Biochemist: The target is a stress-response A/B barrel domain-containing protein from Verrucomicrobiota: MIHNVYFWLKKEVTAEQRATFESELKLLPKISYLASGAVGKPAATEARPVTDHSFDYSLSLTFKTMAEHVFYQGDCPDHKRFVDKCKPLFEKVIVYDTEELA

The starting nanobody is: QVQLQESGGGLVQAGGSLRLSCAASGRTDSIYFMGWFRQAPGTEREFVAAIDWIVDSTYYADSVKGRFTISIDKAKNTVYLQMNSLKPEDTAVYYCAAVVPRDEYLDYVYWGQGTQVTVSS

Predicted starting complex, target first:
Amino acid sequence: MIHNVYFWLKKEVTAEQRATFESELKLLPKISYLASGAVGKPAATEARPVTDHSFDYSLSLTFKTMAEHVFYQGDCPDHKRFVDKCKPLFEKVIVYDTEELA
Amino acid sequence: QVQLQESGGGLVQAGGSLRLSCAASGRTDSIYFMGWFRQAPGTEREFVAAIDWIVDSTYYADSVKGRFTISIDKAKNTVYLQMNSLKPEDTAVYYCAAVVPRDEYLDYVYWGQGTQVTVSS
């Protein structure tokens, strides 16, 4: 199960607040029960009608099962820390949760 | 608010079976996920099994697949854990969990008080 998240930060976010956001975001892929994880920003790919470079940051977390994702959403201290520190900076967040095709 | 009451724990010999029950009461209409976690002394709480309350999909930790079966009775707001072929390493306090939506980013997890399962050799 893959949890894909795209973040748009508020225009008034300072350089210091942005540095804090990046620092906290980089901790999420280190969560011990993940199968894998990565964070990023828009890559310098060709601007196409189907390509959306407008986000500021991305997060991709692969969970072994749906149950680990539910734990992440509910009771995971690492996720709670991220939300508590970074939610005030969010302008927009889009989540694409996917299940692997068999 | 959701209240969870666990039962069915006890002492059993290796190779034996137990069935745990967890009855949910209170504001149960928002529950979308229920499951079982366990914790042995000196360890972190670990996932055992869970069921999606809406579509009935089941999930298991690798260590219990083929031995444990989770099921629900929606009419009784109760989740069951059938534990077969028990091993000494299954010894732990077993906690029921129920998950409800909270806000855009986080959910609430409600926990039972725990029920002890002890597997002797």

Structural biologist: All structures and outcomes here are computed, and none is confirmed by experiment.

Biochemist: Numbering each chain sequentially, I'm curious whether V to R at binder position 109, in CDR3, holds the target more firmly.

Structural biologist: No, less firmly, by prediction. Valine rests against the target's G74 and D75, whereas arginine yields no reliable pose and may be too long here. The starting design remains our template.

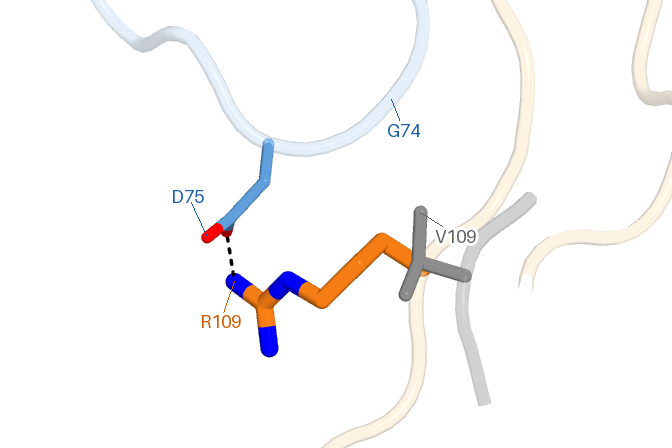
V to R at 109 near target G74 and D75, with the old side chain gray, the new one orange and target residues blue. These views use one predicted model apiece and draw its polar contacts as dashes; a bond that most other predictions lack is treated as absent in the text.

Biochemist: My budget only covers improvements. Does F to L at position 33, in CDR1, qualify?

Structural biologist: It doesn't; predicted binding goes down. Phenylalanine covers the target's helical M66, A67 and V70, while leucine only grazes V70. Binder V99 and V109 lose contacts too.

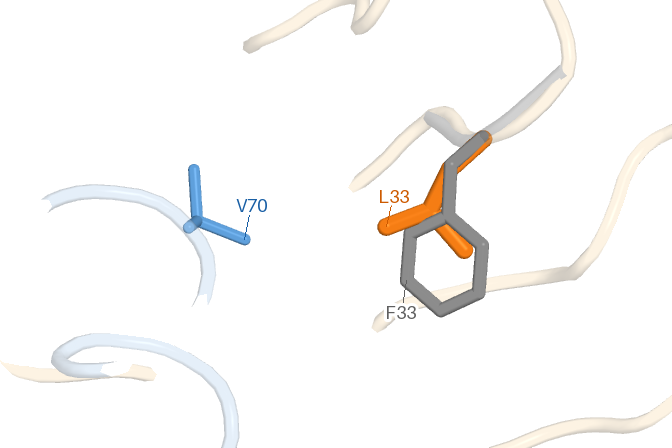
F to L at 33 near target V70, with the old binder laid onto the new pose.

Biochemist: How does Y to K at position 108, in CDR3, look?

Structural biologist: Promising: predicted binding improves. Tyrosine has no consistent target contact and lysine merely brushes the target's G74, so the contacts don't explain the gain. K108 joins the template.

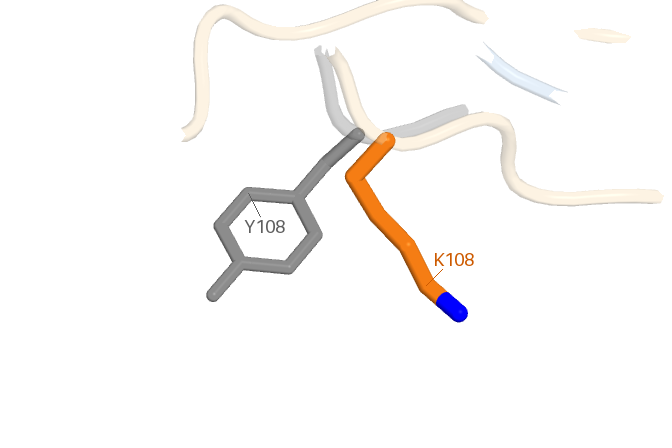
Y to K at 108, with no target residue close enough to draw.

Biochemist: Does F to Q at position 33 bind more firmly than this template?

Structural biologist: No, far less firmly, by prediction. The ring now lies against the target's A67, V70 and F71, and glutamine leaves the pose uncertain. A polar amide probably suits that hydrophobic patch poorly.

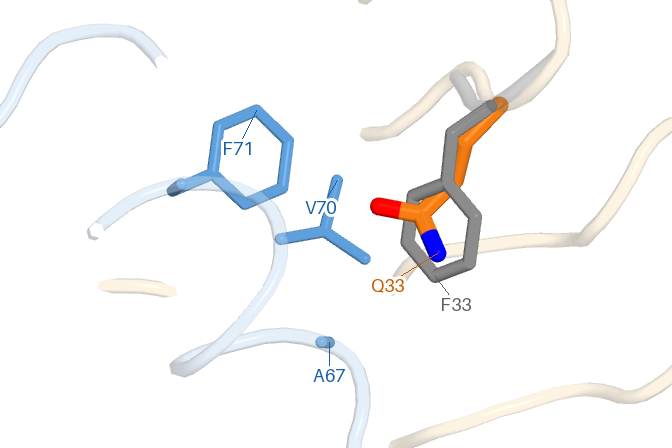
F to Q at 33 near target A67, V70 and F71, with the variant laid onto the earlier pose.

Biochemist: Does V to T at position 109 earn a place in the budget?

Structural biologist: It does; predicted binding goes up. Threonine keeps valine's contacts with the target's F71, G74 and D75 and adds a hydrogen bond to the D75 backbone. Offering a hydroxyl within the same branched shape plausibly helps. The template now carries K108 and T109.

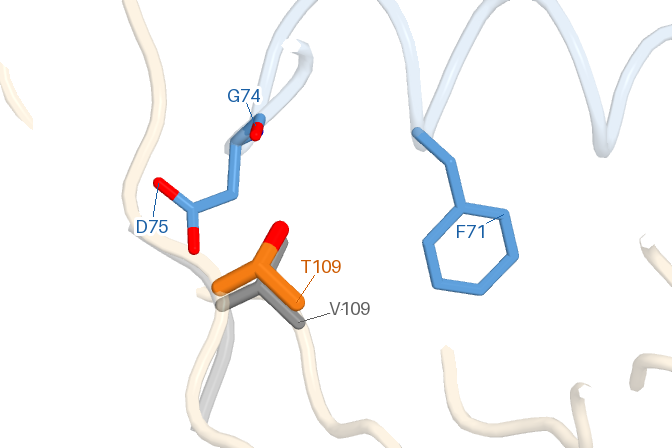
V to T at 109 near target F71, G74 and D75.

Biochemist: How does T to N at position 109 look?

Structural biologist: Unremarkable, with predicted binding about unchanged. Asparagine gives up packing against the target's F71 and D75 but hydrogen-bonds to the F71 backbone, while its own backbone bonds to D75. These trades may cancel, and T109 stays.

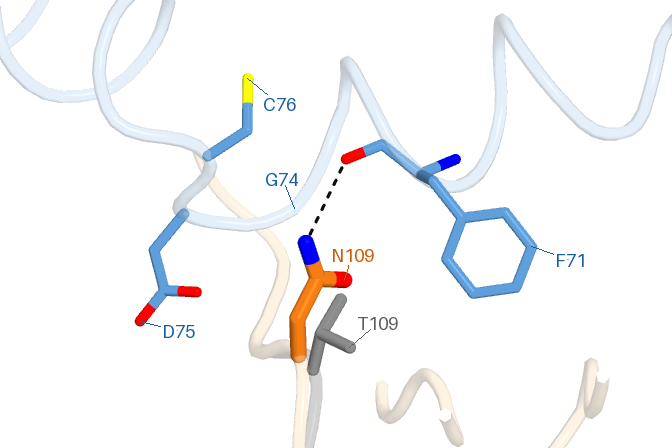
T to N at 109 near target F71, G74, D75 and C76.

Biochemist: Would V to Y at position 99, in CDR3, tighten the hold?

Structural biologist: No, it is predicted to loosen greatly. Valine nestles against the target's V70 and F71, but tyrosine gives no dependable pose. There is probably too little room for a ring.

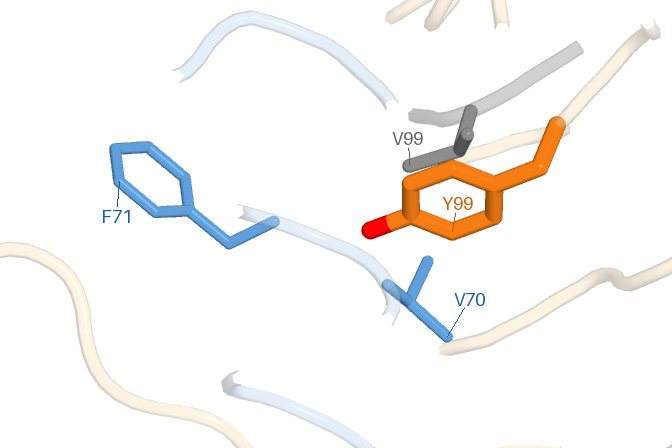
V to Y at 99 near target V70 and F71.

Biochemist: Is Y to Q at position 32, in CDR1, worth funding?

Structural biologist: It isn't; predicted binding drops sharply. Tyrosine leans on the target's V70, while glutamine finds no lasting contact. Binder F33 also loses the target's F71, and T109 its hydrogen bond, so the tyrosine may steady the wider interface.

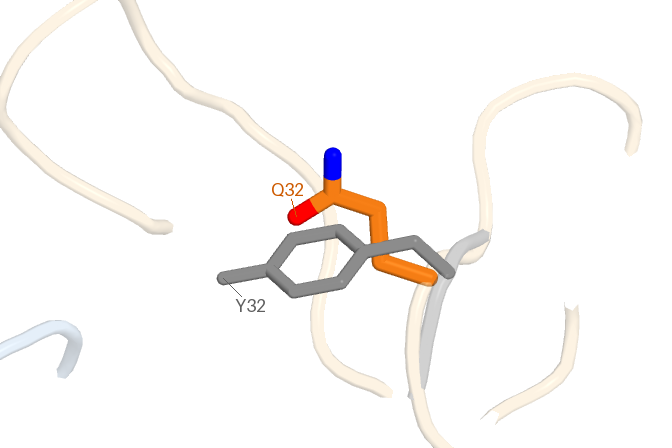
Y to Q at 32, with the old binder laid onto the new pose and no target residue close enough to draw.

Biochemist: How does F to L at position 33 look on the current template?

Structural biologist: Very poor; predicted binding deteriorates badly. Leucine retains none of the ring's contacts with the target's A67, V70 and F71. The pose shifts, bringing binder F37 against A67 and V70 instead. Hydrophobicity alone seems insufficient here.

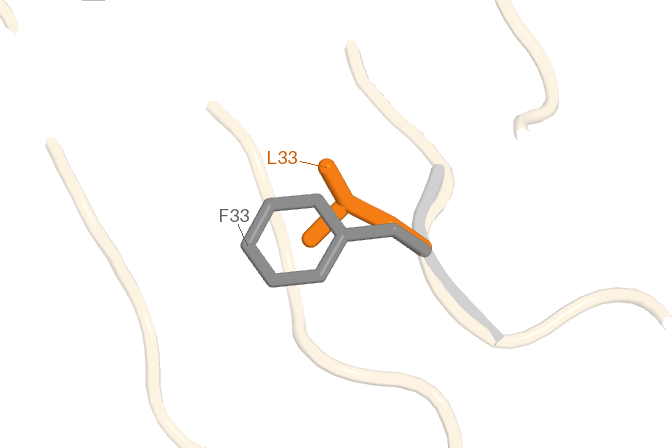
F to L at 33, with the old binder laid onto the new pose and no target residue close enough to draw.

Biochemist: I'm curious whether T to I at position 109 binds more firmly.

Structural biologist: No, about as firmly, by prediction. Isoleucine still meets the target's F71 and G74. It has no hydroxyl, but its backbone and that of binder D107 both bond to the target's D75. The hydroxyl therefore looks replaceable, though the template keeps T109.

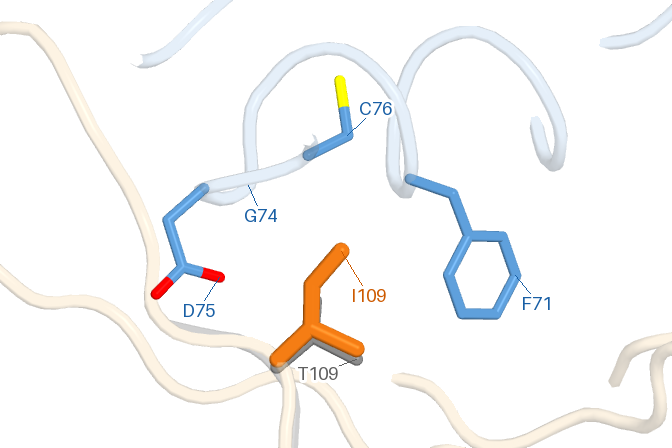
T to I at 109 near target F71, G74, D75 and C76.

Biochemist: Does Y to P at position 105, in CDR3, qualify as an improvement?

Structural biologist: It doesn't; predicted binding falls steeply. Tyrosine reaches the target's V83, K87, F90 and V93, and proline only K87. The backbone hydrogen bond to target Q73 survives, which points to lost hydrophobic packing as the cause.

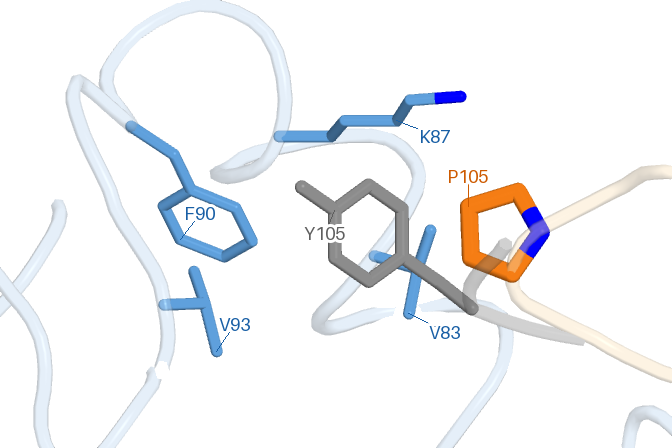
Y to P at 105 near target V83, K87, F90 and V93.

Biochemist: How does T to L at position 109 look?

Structural biologist: Poor, with much weaker predicted binding. Leucine touches the target's G74 and D75 but loses F71 and the hydrogen bond, and binder R102 ends up near the like-charged target K80. Since isoleucine is the same size and tolerated, the position of the branch probably matters.

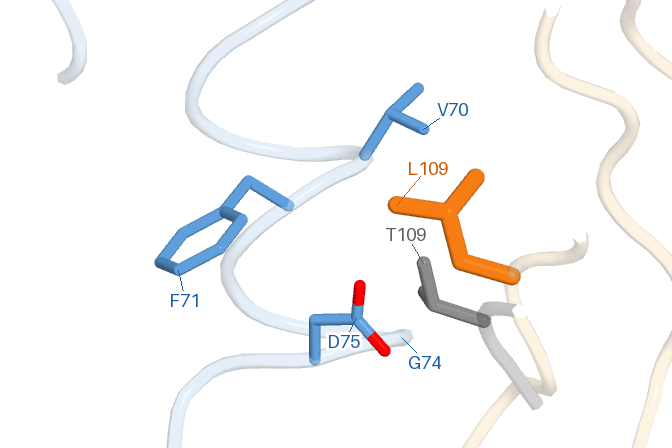
T to L at 109 near target V70, F71, G74 and D75.

Biochemist: Does A to I at position 50, in CDR2, give a firmer grip?

Structural biologist: No, a far weaker one is predicted. Alanine just skims the target's A67 and F71. Isoleucine meets target M66 instead, the pose moves, and binder Y32 and F33 both lose target V70. The added bulk seems to pry the surfaces apart.

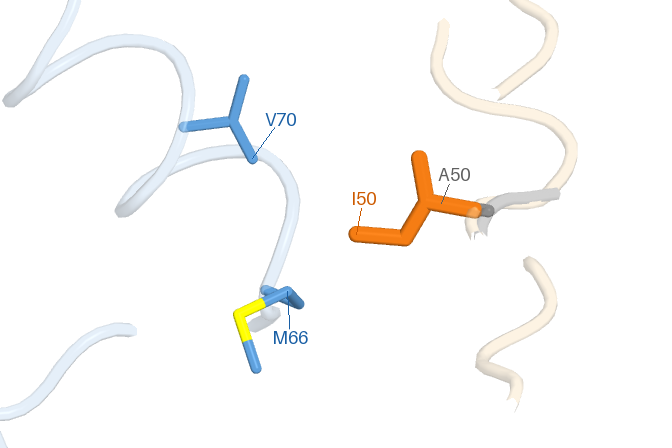
A to I at 50 near target M66 and V70, with the old binder laid onto the new pose.

Biochemist: Would T to Y at position 109 justify the expense?

Structural biologist: It wouldn't; predicted binding goes far down. Threonine's fit against the target's F71, G74 and D75 gives way to an uncertain pose. Like arginine, tyrosine is probably too large.

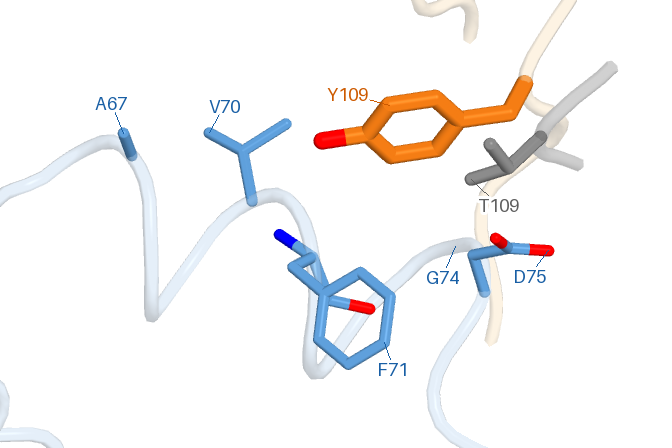
T to Y at 109 near target A67, V70, F71, G74 and D75.

Biochemist: How does Y to N at position 105 look?

Structural biologist: Poor; predicted binding deteriorates greatly. Asparagine still touches the target's V83 and K87, even hydrogen-bonding to K87, which also gains a salt bridge with binder E104. But target F90 and V93 are out of reach, and the polar gains apparently cannot compensate.

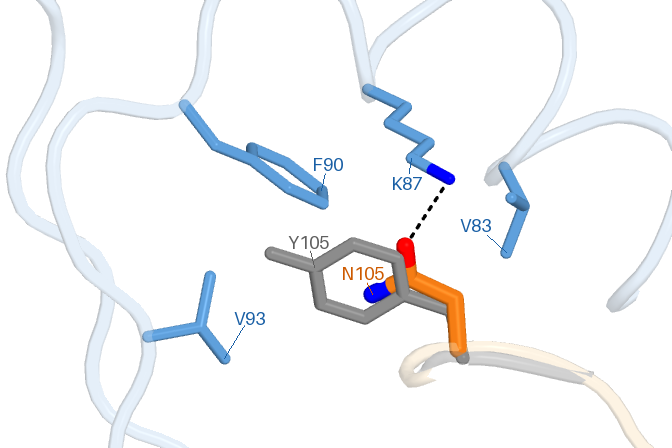
Y to N at 105 near target V83, K87, F90 and V93.

Biochemist: Does F to H at position 33 hold the target more firmly?

Structural biologist: No, much less firmly, by prediction. Phenylalanine sits against the target's A67, V70 and F71, whereas histidine produces no trustworthy pose. Its ring is presumably too small or too polar.

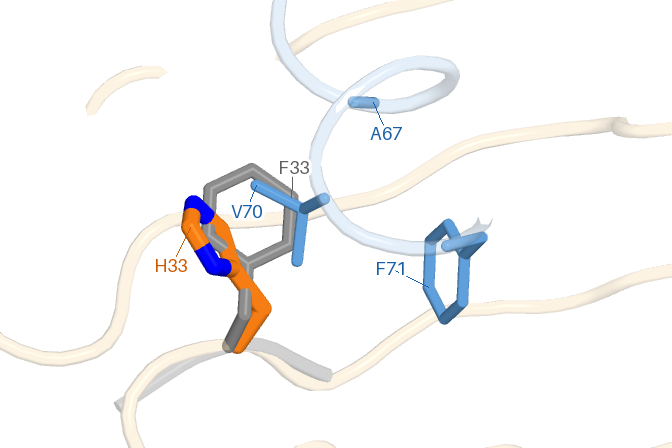
F to H at 33 near target A67, V70 and F71, with the variant laid onto the earlier pose.

Biochemist: Does Y to F at position 105 qualify for the budget?

Structural biologist: It doesn't; predicted binding is essentially flat. Phenylalanine preserves the contacts with the target's V83, K87, F90 and V93 and the backbone bond to Q73. The ring seems to matter more than the hydroxyl. Y105 stays.

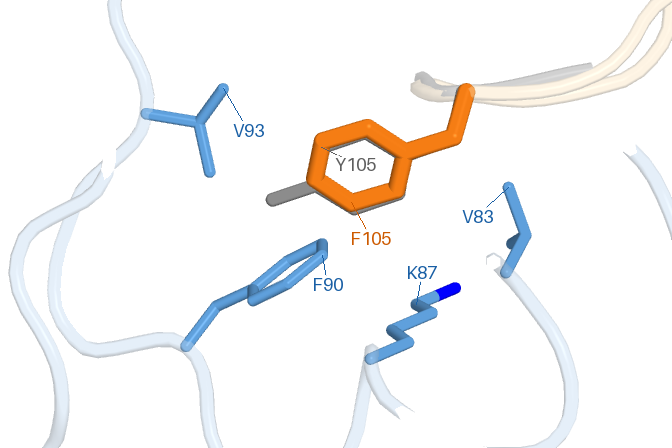
Y to F at 105 near target V83, K87, F90 and V93.

Biochemist: Which design is best overall?

Structural biologist: The one with two substitutions, Y to K at position 108 and V to T at position 109. It is predicted to bind far better than the start, with moderate confidence in the modelled interface.

Its sequence is: QVQLQESGGGLVQAGGSLRLSCAASGRTDSIYFMGWFRQAPGTEREFVAAIDWIVDSTYYADSVKGRFTISIDKAKNTVYLQMNSLKPEDTAVYYCAAVVPRDEYLDKTYWGQGTQVTVSS

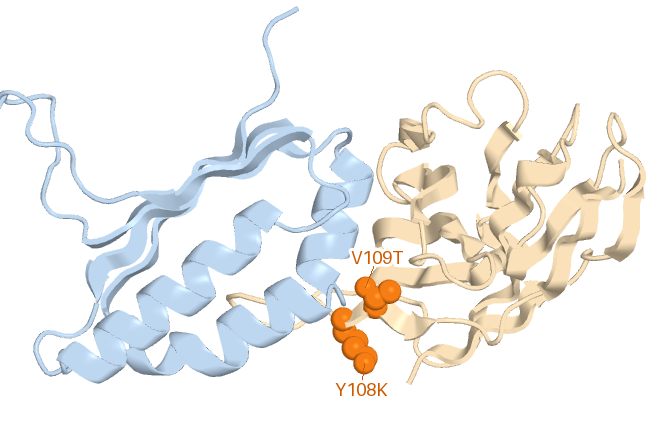
The final complex, with the target pale blue, the binder pale orange and the side chains that differ from the start as orange spheres.

Biochemist: What does this target want from a binder?

Structural biologist: The predictions favor hydrophobic cover for two patches. Against the target's A67, V70 and F71, they prefer binder Y32 and F33, with small residues at 50 and 99. Against the target's V83, K87, F90 and V93, they prefer tyrosine or phenylalanine at binder position 105.

Beside the target's G74 and D75, binder position 109 does best with threonine, asparagine or isoleucine, each modelled with a hydrogen bond to D75. Lysine is favored over tyrosine at 108, for unclear reasons. Binder F37, F47, Y59, L106, D107 and W111 also contribute contacts, but their alternatives are unexplored.

The predictions argue against glutamine at 32, leucine or polar residues at 33, added bulk at 50 or 99, losing the aromatic ring at 105, and leucine, arginine or tyrosine at 109.